# Mutations in a nanobody against a SnoaL-like protein

The target was a SnoaL-like domain-containing protein from Candidatus Marinimicrobia.

Target sequence: MTPIRMARVETGVRVIIQLIECFNRHDADKMTDLFSENVTLDDFSGSTYTGRDSVVVFFSEIFQKNPEMILETEELVGYGYRCTLRWNIKQDKKSDVSHCKRGLTLFLVRGDQICEINSYAKLRLRD

Starting nanobody, numbered sequentially along the chain: DVQLVESGGGLVQPGGSLRLSCAASESISTRFASAWYRQGPGEQRELVAVIFSGGGTWYADSVKGRFTISRDNAKNMVYLLMSNLRPEDTAVYYCNRGFDDPWGQGTQVTVSS

Folding the sequences together gives this model.
Amino acid sequence: MTPIRMARVETGVRVIIQLIECFNRHDADKMTDLFSENVTLDDFSGSTYTGRDSVVVFFSEIFQKNPEMILETEELVGYGYRCTLRWNIKQDKKSDVSHCKRGLTLFLVRGDQICEINSYAKLRLRD
Amino acid sequence: DVQLVESGGGLVQPGGSLRLSCAASESISTRFASAWYRQGPGEQRELVAVIFSGGGTWYADSVKGRFTISRDNAKNMVYLLMSNLRPEDTAVYYCNRGFDDPWGQGTQVTVSS
């Protein structure tokens, strides 16, 4: 394996780490540089966003509506161009289990930029 | 901004162990990841280990099973415990919280017989 290929794999993980930091700073402006021009995002509610500006607006609106929200990383695994992030999102001080979301996001990273974001949240079944 | 100061490097024989420390100039929020990077002679800086806000960790394949990252928020410290060191681990080691913090001077680790 060449040094360029090894650097590419670690670059993908580094880009996702930067995204997580931007998320927890609620800094959608700095996220702009992490996305490819034609990035796509499928959020866990089933909505699809296409293009860098649309995805940045998505995050900006989430931060505005959820000023205390944080994402906790449970696991980040990368190989090739793919990264898998397992996460837990807390939206406020109230630690109601029904308001904490857990999920998984798959990323495609090429050329130091995120090209695809596919998020899946764990379904909570009410009894 | 937070200033980060690395320490704990030194000369060690193959198979040996070292614990690196990273002191932050002010309290570190658990919302942010902390990471160790290294740069060998003539090489680019590479990501070695990460500890995330939720306590999860990530390790480069070259160090997995040998290195352990940990954090003590009460002391504003991040640690890298390096075990079973190899000559290939020789590098200057840096701690950082991603792209926002300035790089420190690092701490030299040399693994040689």
């Amino acid at each position: 394996m060449t040094p360029i290929r090894m650097a590419r794999v670690e670059t993908g993980v580094r880009v996702i780490i930067q995204l997580i930091e931007c998320f927890n700073r609620h800094d959608a402006d700095k996220m702009t540089d992490l996305f490819s021009e034609n990035v796509t995002l499928d959020d866990f509610s089933g909505s699809t966003y296409t293009g860098r500006d649309s995805v940045v607006v998505f995050f900006s609106e989430i931060f505005q509506k959820n000023p205390e929200m944080i994402l906790e990383t449970e696991e980040l695994v990368g190989y090739g161009y793919r990264c898998t992030l397992r996460w837990n999102i807390k939206q406020d001080k109230k630690s109601d289990v029904s308001h904490c979301k857990r999920g998984l996001t798959l990323f495609l990273v090429r050329g130091d930029q995120i090209c695809e974001i596919n998020s899946y949240a764990k379904l909570r079944l009410r009894d | 901004d937070v200033q980060l100061v690395e320490s704990g490097g030194g000369l060690v024989q193959p198979g040996g162990s070292l614990r690196l420390s990273c002191a932050a100039s002010e309290s570190i929020s658990t919302r942010f990841a902390s990471a160790w990077y290294r740069q060998g002679p003539g090489e680019q800086r590479e990501l070695v280990a990460v500890i995330f806000s939720g306590g999860g960790t990530w390790y480069a394949d070259s160090v997995k099973g040998r290195f352990t990252i940990s954090r003590d928020n009460a002391k504003n410290m991040v640690y890298l415990l390096m075990s079973n060191l190899r000559p290939e681990d020789t590098a200057v080691y840096y701690c950082n919280r991603g792209f926002d913090d300035p790089w420190g001077q690092g701490t030299q680790v040399t693994v040689s017989s």

Binding was never measured, and all structures and outcomes below are computed predictions.

(1) The first candidate carried F52V in the binder's CDR2, where F52 lay against target I17, I20, T73 and L76. Predicted binding was impaired relative to the starting design, which remained the reference. The candidate could not be placed on the target with confidence. Valine was probably too short to span this largely hydrophobic patch between helix and strand.

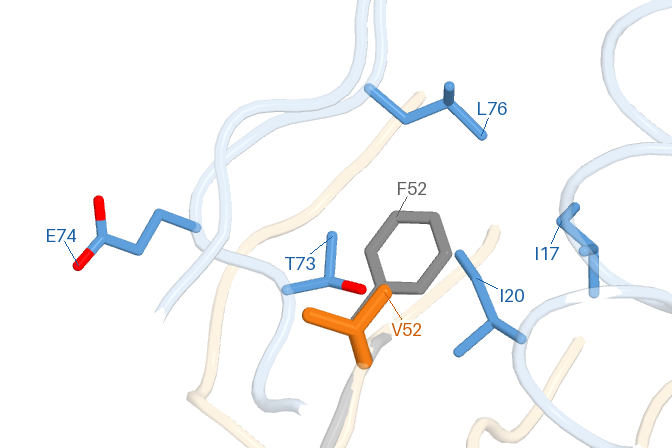
F52V laid onto the reference pose, with the old side chain in gray, the new one in orange and target I17, I20, T73, E74 and L76 in blue. These views use one predicted model apiece and draw its polar contacts as dashes; the text follows the consensus of the predictions, so the two can differ.

(2) F52L was combined with D100E in CDR3, where D100 formed salt bridges with target R25 and K30. The variant was predicted to bind less strongly than the reference, and no reliable pose emerged. Leucine kept the hydrophobicity and glutamate the charge, suggesting that shape or length mattered at one or both sites.

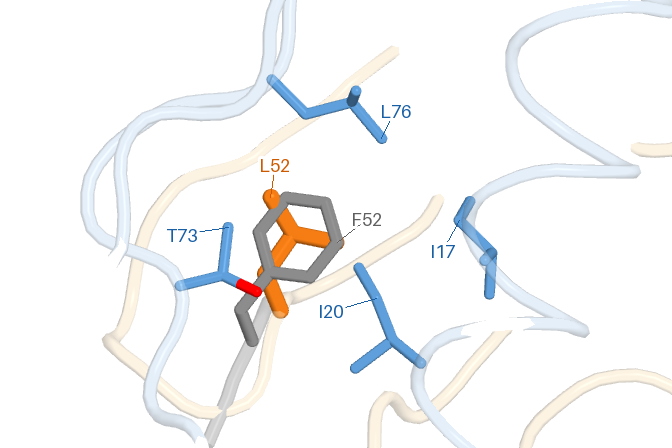
F52L beside target I17, I20, T73 and L76.

(3) F52Y added a hydroxyl to the ring that contacted target I17, I20, T73 and L76. The verdict was a predicted loss, with the binder's position left uncertain. The patch may have offered the hydroxyl neither room nor a hydrogen-bond partner.

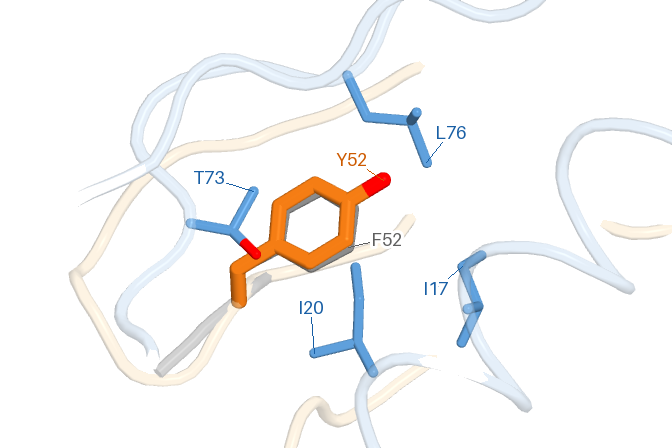
F52Y overlaid on the reference pose, with target I17, I20, T73 and L76.

(4) F52Y was next paired with D100L, which removed the carboxylate facing target R25 and K30. Modelled binding was impaired, and the complex had no dependable arrangement. Leucine cannot form salt bridges, but F52Y had been unfavorable alone, so the cost of D100L was unresolved.

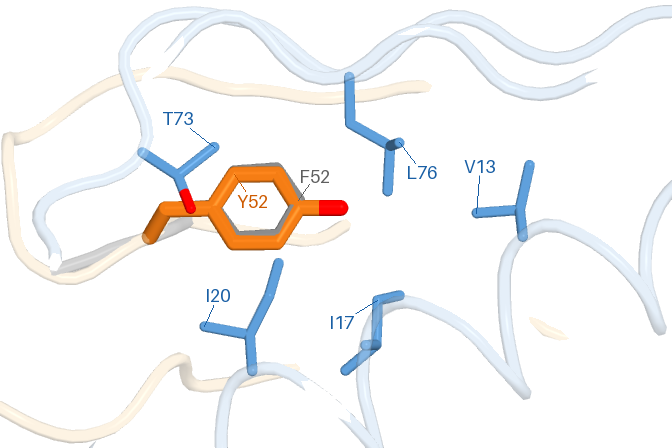
F52Y laid onto the reference pose near target V13, I17, I20, T73 and L76.

(5) G54T in CDR2 and R97H in CDR3 altered two peripheral residues: G54 grazed target E72 and T73, and R97 grazed target E21 and R25. In the prediction, this variant seemed to bind less strongly than the reference. It gave no trustworthy pose, and the faint original contacts did not explain the loss.

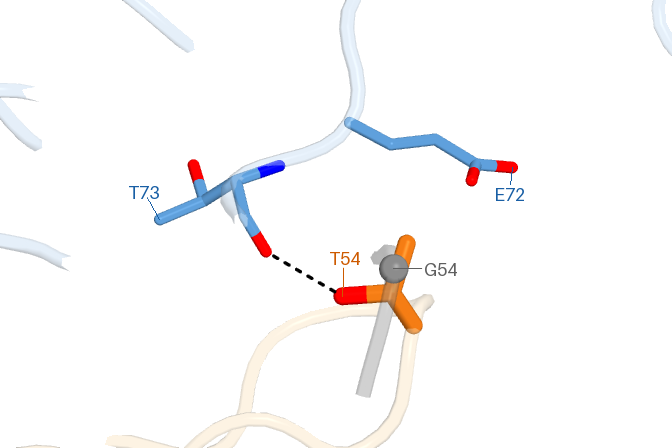
G54T beside target E72 and T73.

(6) F52Y was combined with F99W, enlarging the CDR3 ring that rested on target Q18, C22 and K30. The computed verdict was a loss, and the starting design stayed the reference. No clear binding mode was found. The tyrosine could have accounted for this, so tryptophan could not be judged separately.

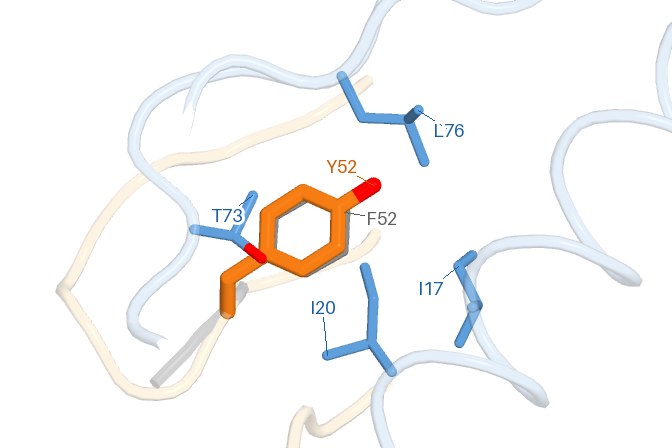
F52Y superimposed on the reference pose, with target I17, I20, T73 and L76.

(7) F32L in CDR1 came with S53A in CDR2. F32 had packed against target E21 and R25, while S53 had hydrogen-bonded to the backbone of target L71. Predicted binding was greatly improved, and this candidate became the reference. L32 kept the contact with target R25, and A53 lightly brushed target N24, L71, E72 and T73. Smaller side chains may have let the loops seat more easily, and the serine's hydrogen bond appeared dispensable, although neither mutation was tested alone.

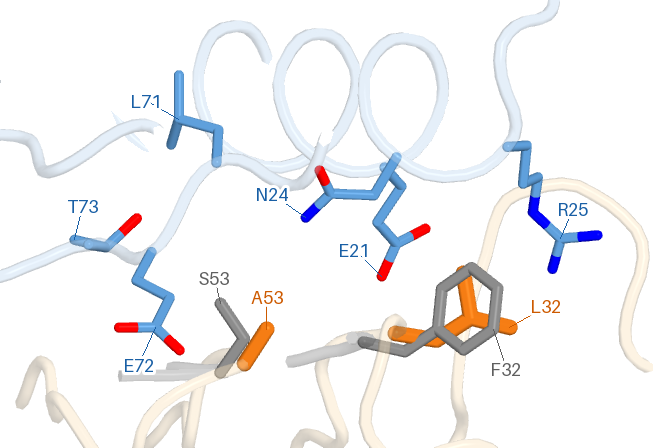
S53A and F32L among target E21, N24, R25, L71, E72 and T73.

(8) W58M replaced the CDR2 tryptophan that lay on target V13. The variant was expected to bind far less strongly than the reference and was dropped. M58 reached both V13 and L76 of the target, so contacts alone did not explain the result. A flexible chain may have covered this hydrophobic surface less well than a broad, rigid ring.

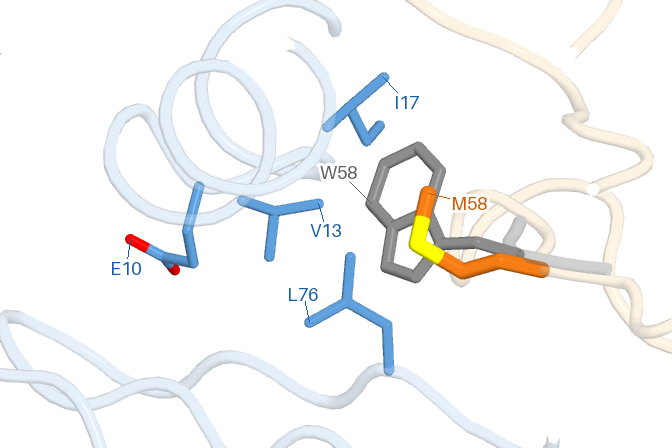
W58M with target E10, V13, I17 and L76.

(9) A33P changed a CDR1 residue that, in the current reference, only skimmed target E21. The verdict was a predicted gain, and the mutation joined F32L and S53A in the reference. P33 packed against I17 and E21 on the target helix. Its ring plausibly added nonpolar contact while stiffening the end of the loop.

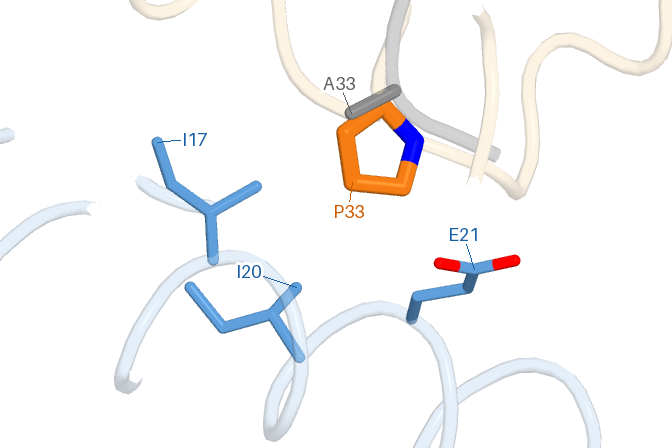
A33P beside target I17, I20 and E21.

(10) L32A and W58L shortened two side chains, the first touching target N24 and R25 and the second target V13. Computed binding was severely impaired, and neither mutation was kept. The binder could not be positioned reliably. Loss of packing surface was a likely cause, consistent with W58M, but the two effects could not be separated.

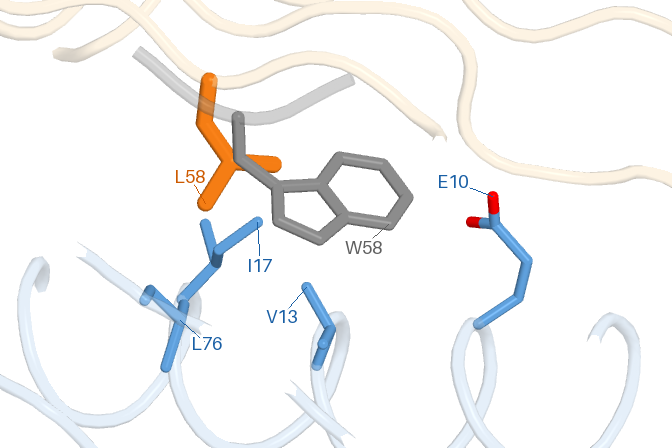
W58L with target E10, V13, I17 and L76.

(11) The reversion A53S was paired with D100E. A53 had packed against target E72 and shared a backbone hydrogen bond with target T73, while D100 had formed a salt bridge with target K30. The variant was predicted to bind far less strongly than the reference and was discarded. It had no well-defined pose. A hydroxyl may have fitted poorly against the target strand, or the longer acid may have misplaced its charge.

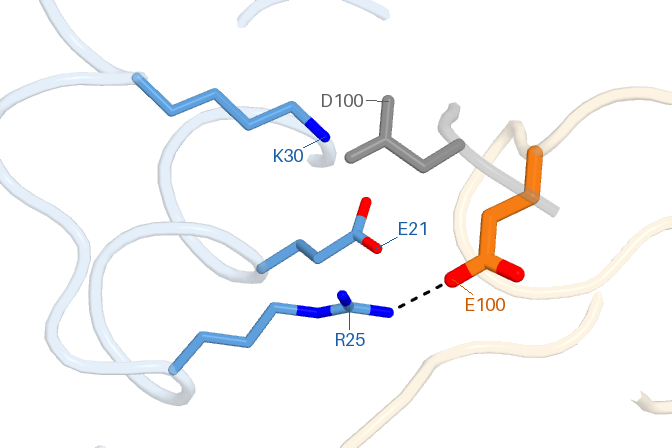
D100E near target E21, R25 and K30.

(12) R31F and L32F put adjacent aromatic rings in CDR1. R31 had lain against target I70 and hydrogen-bonded through its backbone to target N24, and L32 had contacted target N24 and R25. The verdict was a large predicted loss, leaving the reference unchanged. No convincing complex formed. The rings may have crowded the end of the target helix, though either mutation could have been responsible.

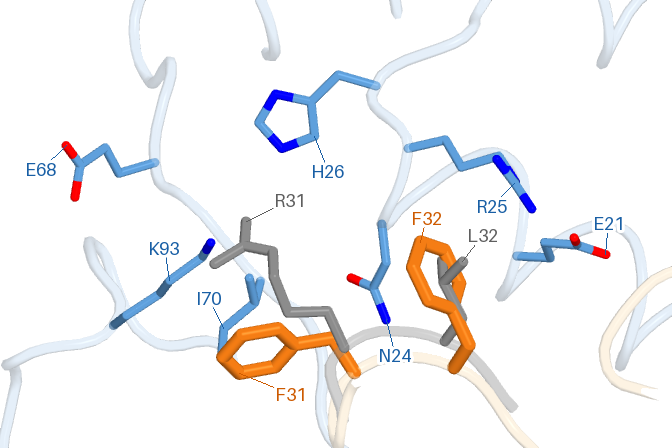
R31F and L32F among target E21, N24, R25, H26, E68, I70 and K93.

(13) V50I added one carbon to a CDR2 side chain touching target I17. Modelled binding was impaired, so valine was retained. I50 still met the same residue, but the pose shifted. Binder framework residues Y37 and Q44 now touched target A7 and R8, respectively, and binder R45 formed a backbone hydrogen bond with target R8. Binder E46 also moved away from the like-charged target E10. However, binder L32 lost target R25 and binder P33 lost target I17. The extra bulk probably displaced the binder, costing more in CDR1 packing than the framework contacts returned.

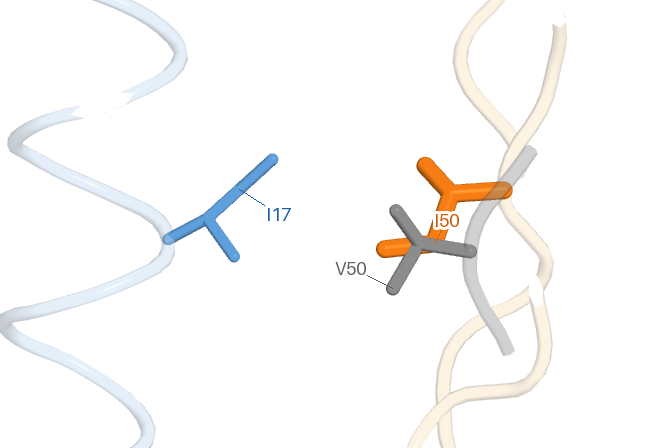
V50I beside target I17.

(14) S29D in CDR1 was combined with F99M in CDR3. S29 had made no lasting target contact, whereas F99 had touched target Q18, C22 and K30 and hydrogen-bonded through its backbone to target E21. The variant was predicted to bind more strongly than the reference and replaced it, with both mutations carried forward. D29 likewise found no steady partner, while M99 kept the earlier contacts and added packing against target E21. Flexible methionine may have followed the helical surface more closely, but an indirect contribution from D29 could not be excluded.

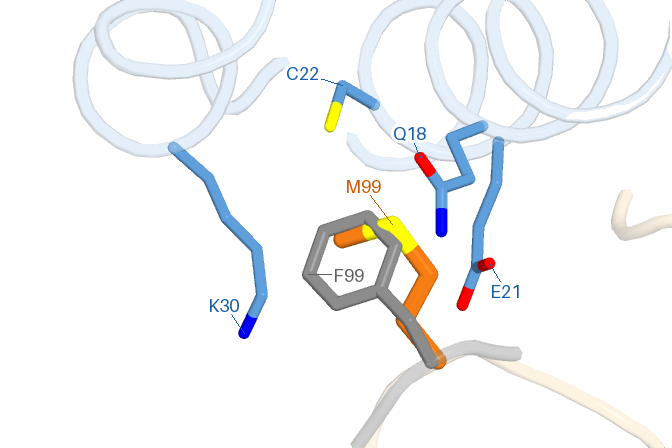
F99M with target Q18, E21, C22 and K30.

(15) R31P replaced the CDR1 arginine that touched target I70 and bonded through its backbone to target N24. The computed verdict was a large loss, and arginine was kept. P31 preserved both interactions and also packed against target N24, but binder L32 lost its packing on that residue and binder A53 lost target E72. Proline's constrained backbone may have distorted the loop here and disturbed the fit elsewhere.

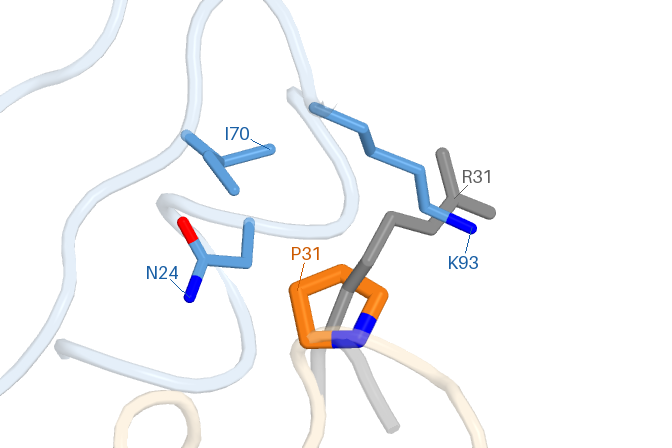
R31P beside target N24, I70 and K93.

(16) G56E placed an acidic side chain at a CDR2 glycine that scarcely reached target T73. Predicted binding was strongly impaired, and the reference stood. E56 lay against target E74, and binder L32 gained contact with target E21, but binder A53 lost target E72. Repulsion from the acidic target strand was a plausible cause, as was the loss of glycine's backbone freedom.

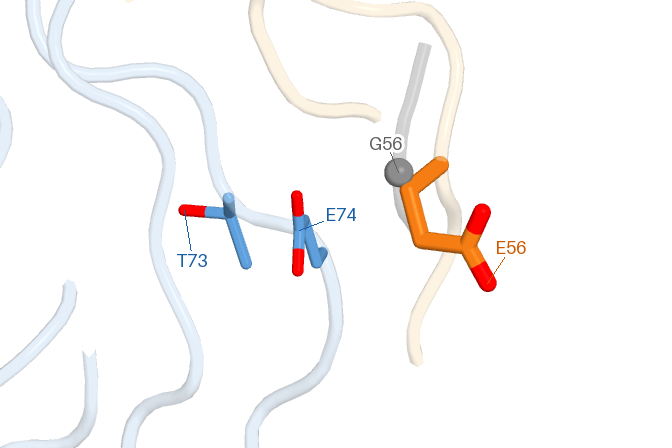
G56E with target T73 and E74.

(17) F52T and G56A altered the ring that now covered target I17, I20 and T73, along with the glycine near target T73. The variant was expected to bind far less strongly than the reference and was not adopted. Its placement was uncertain. Small, polar threonine probably left the hydrophobic patch unfilled, in line with F52V, although alanine may have added to the loss.

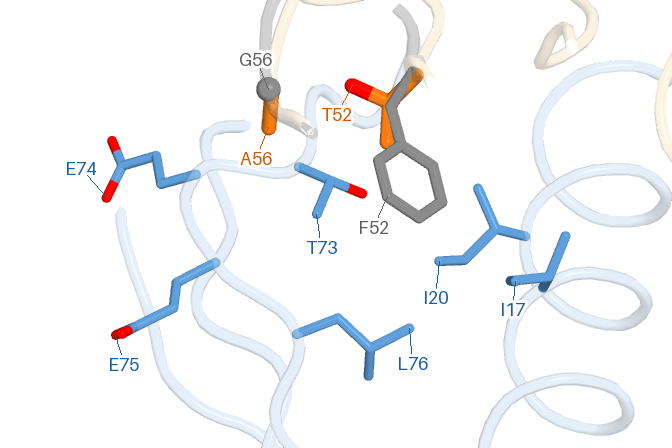
F52T and G56A laid onto the reference pose, with target I17, I20, T73, E74, E75 and L76.

The best design overall was candidate 14, which carried S29D, F32L, A33P, S53A and F99M. It was predicted to bind far better than the starting nanobody, and its interface was modelled with confidence.

Final sequence: DVQLVESGGGLVQPGGSLRLSCAASESIDTRLPSAWYRQGPGEQRELVAVIFAGGGTWYADSVKGRFTISRDNAKNMVYLLMSNLRPEDTAVYYCNRGMDDPWGQGTQVTVSS

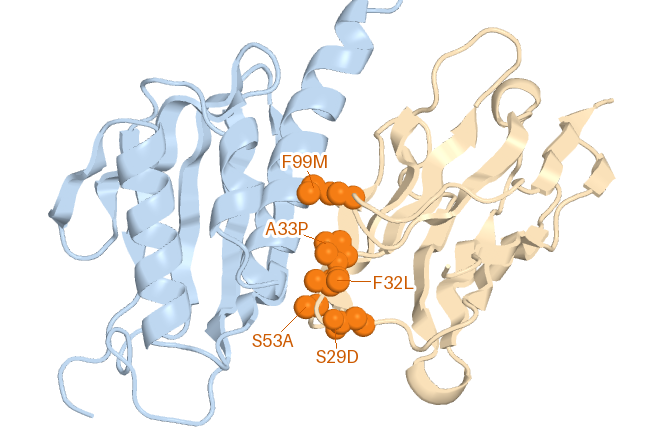
The final complex, with the target in pale blue, the binder in pale orange and side chains that differ from the start as orange spheres.

The predictions favored a closely fitted hydrophobic CDR2 face over target V13, I17, I20, T73 and L76, with phenylalanine at binder position 52, tryptophan at 58 and valine at 50. Along the acidic target strand, they favored small, uncharged residues, with alanine at 53 and glycine at 56. In CDR1, the preferred design had proline at 33 against target I17 and E21, leucine at 32 against target N24 and R25, and arginine at 31 against target I70. In CDR3, it had methionine at 99 on the helical surface and aspartate at 100 paired with target K30. The preferences at 32, 53, 99 and 100 were less certain because they rested on paired mutations.

The predictions argued against shrinking or hydroxylating the ring at binder position 52, removing the ring at 58, adding bulk at 50, and placing proline at 31 or glutamate at 56. Several disfavored candidates gained contacts while losing others at L32, P33 or A53, suggesting that added packing helped only when the existing fit of the loops was preserved.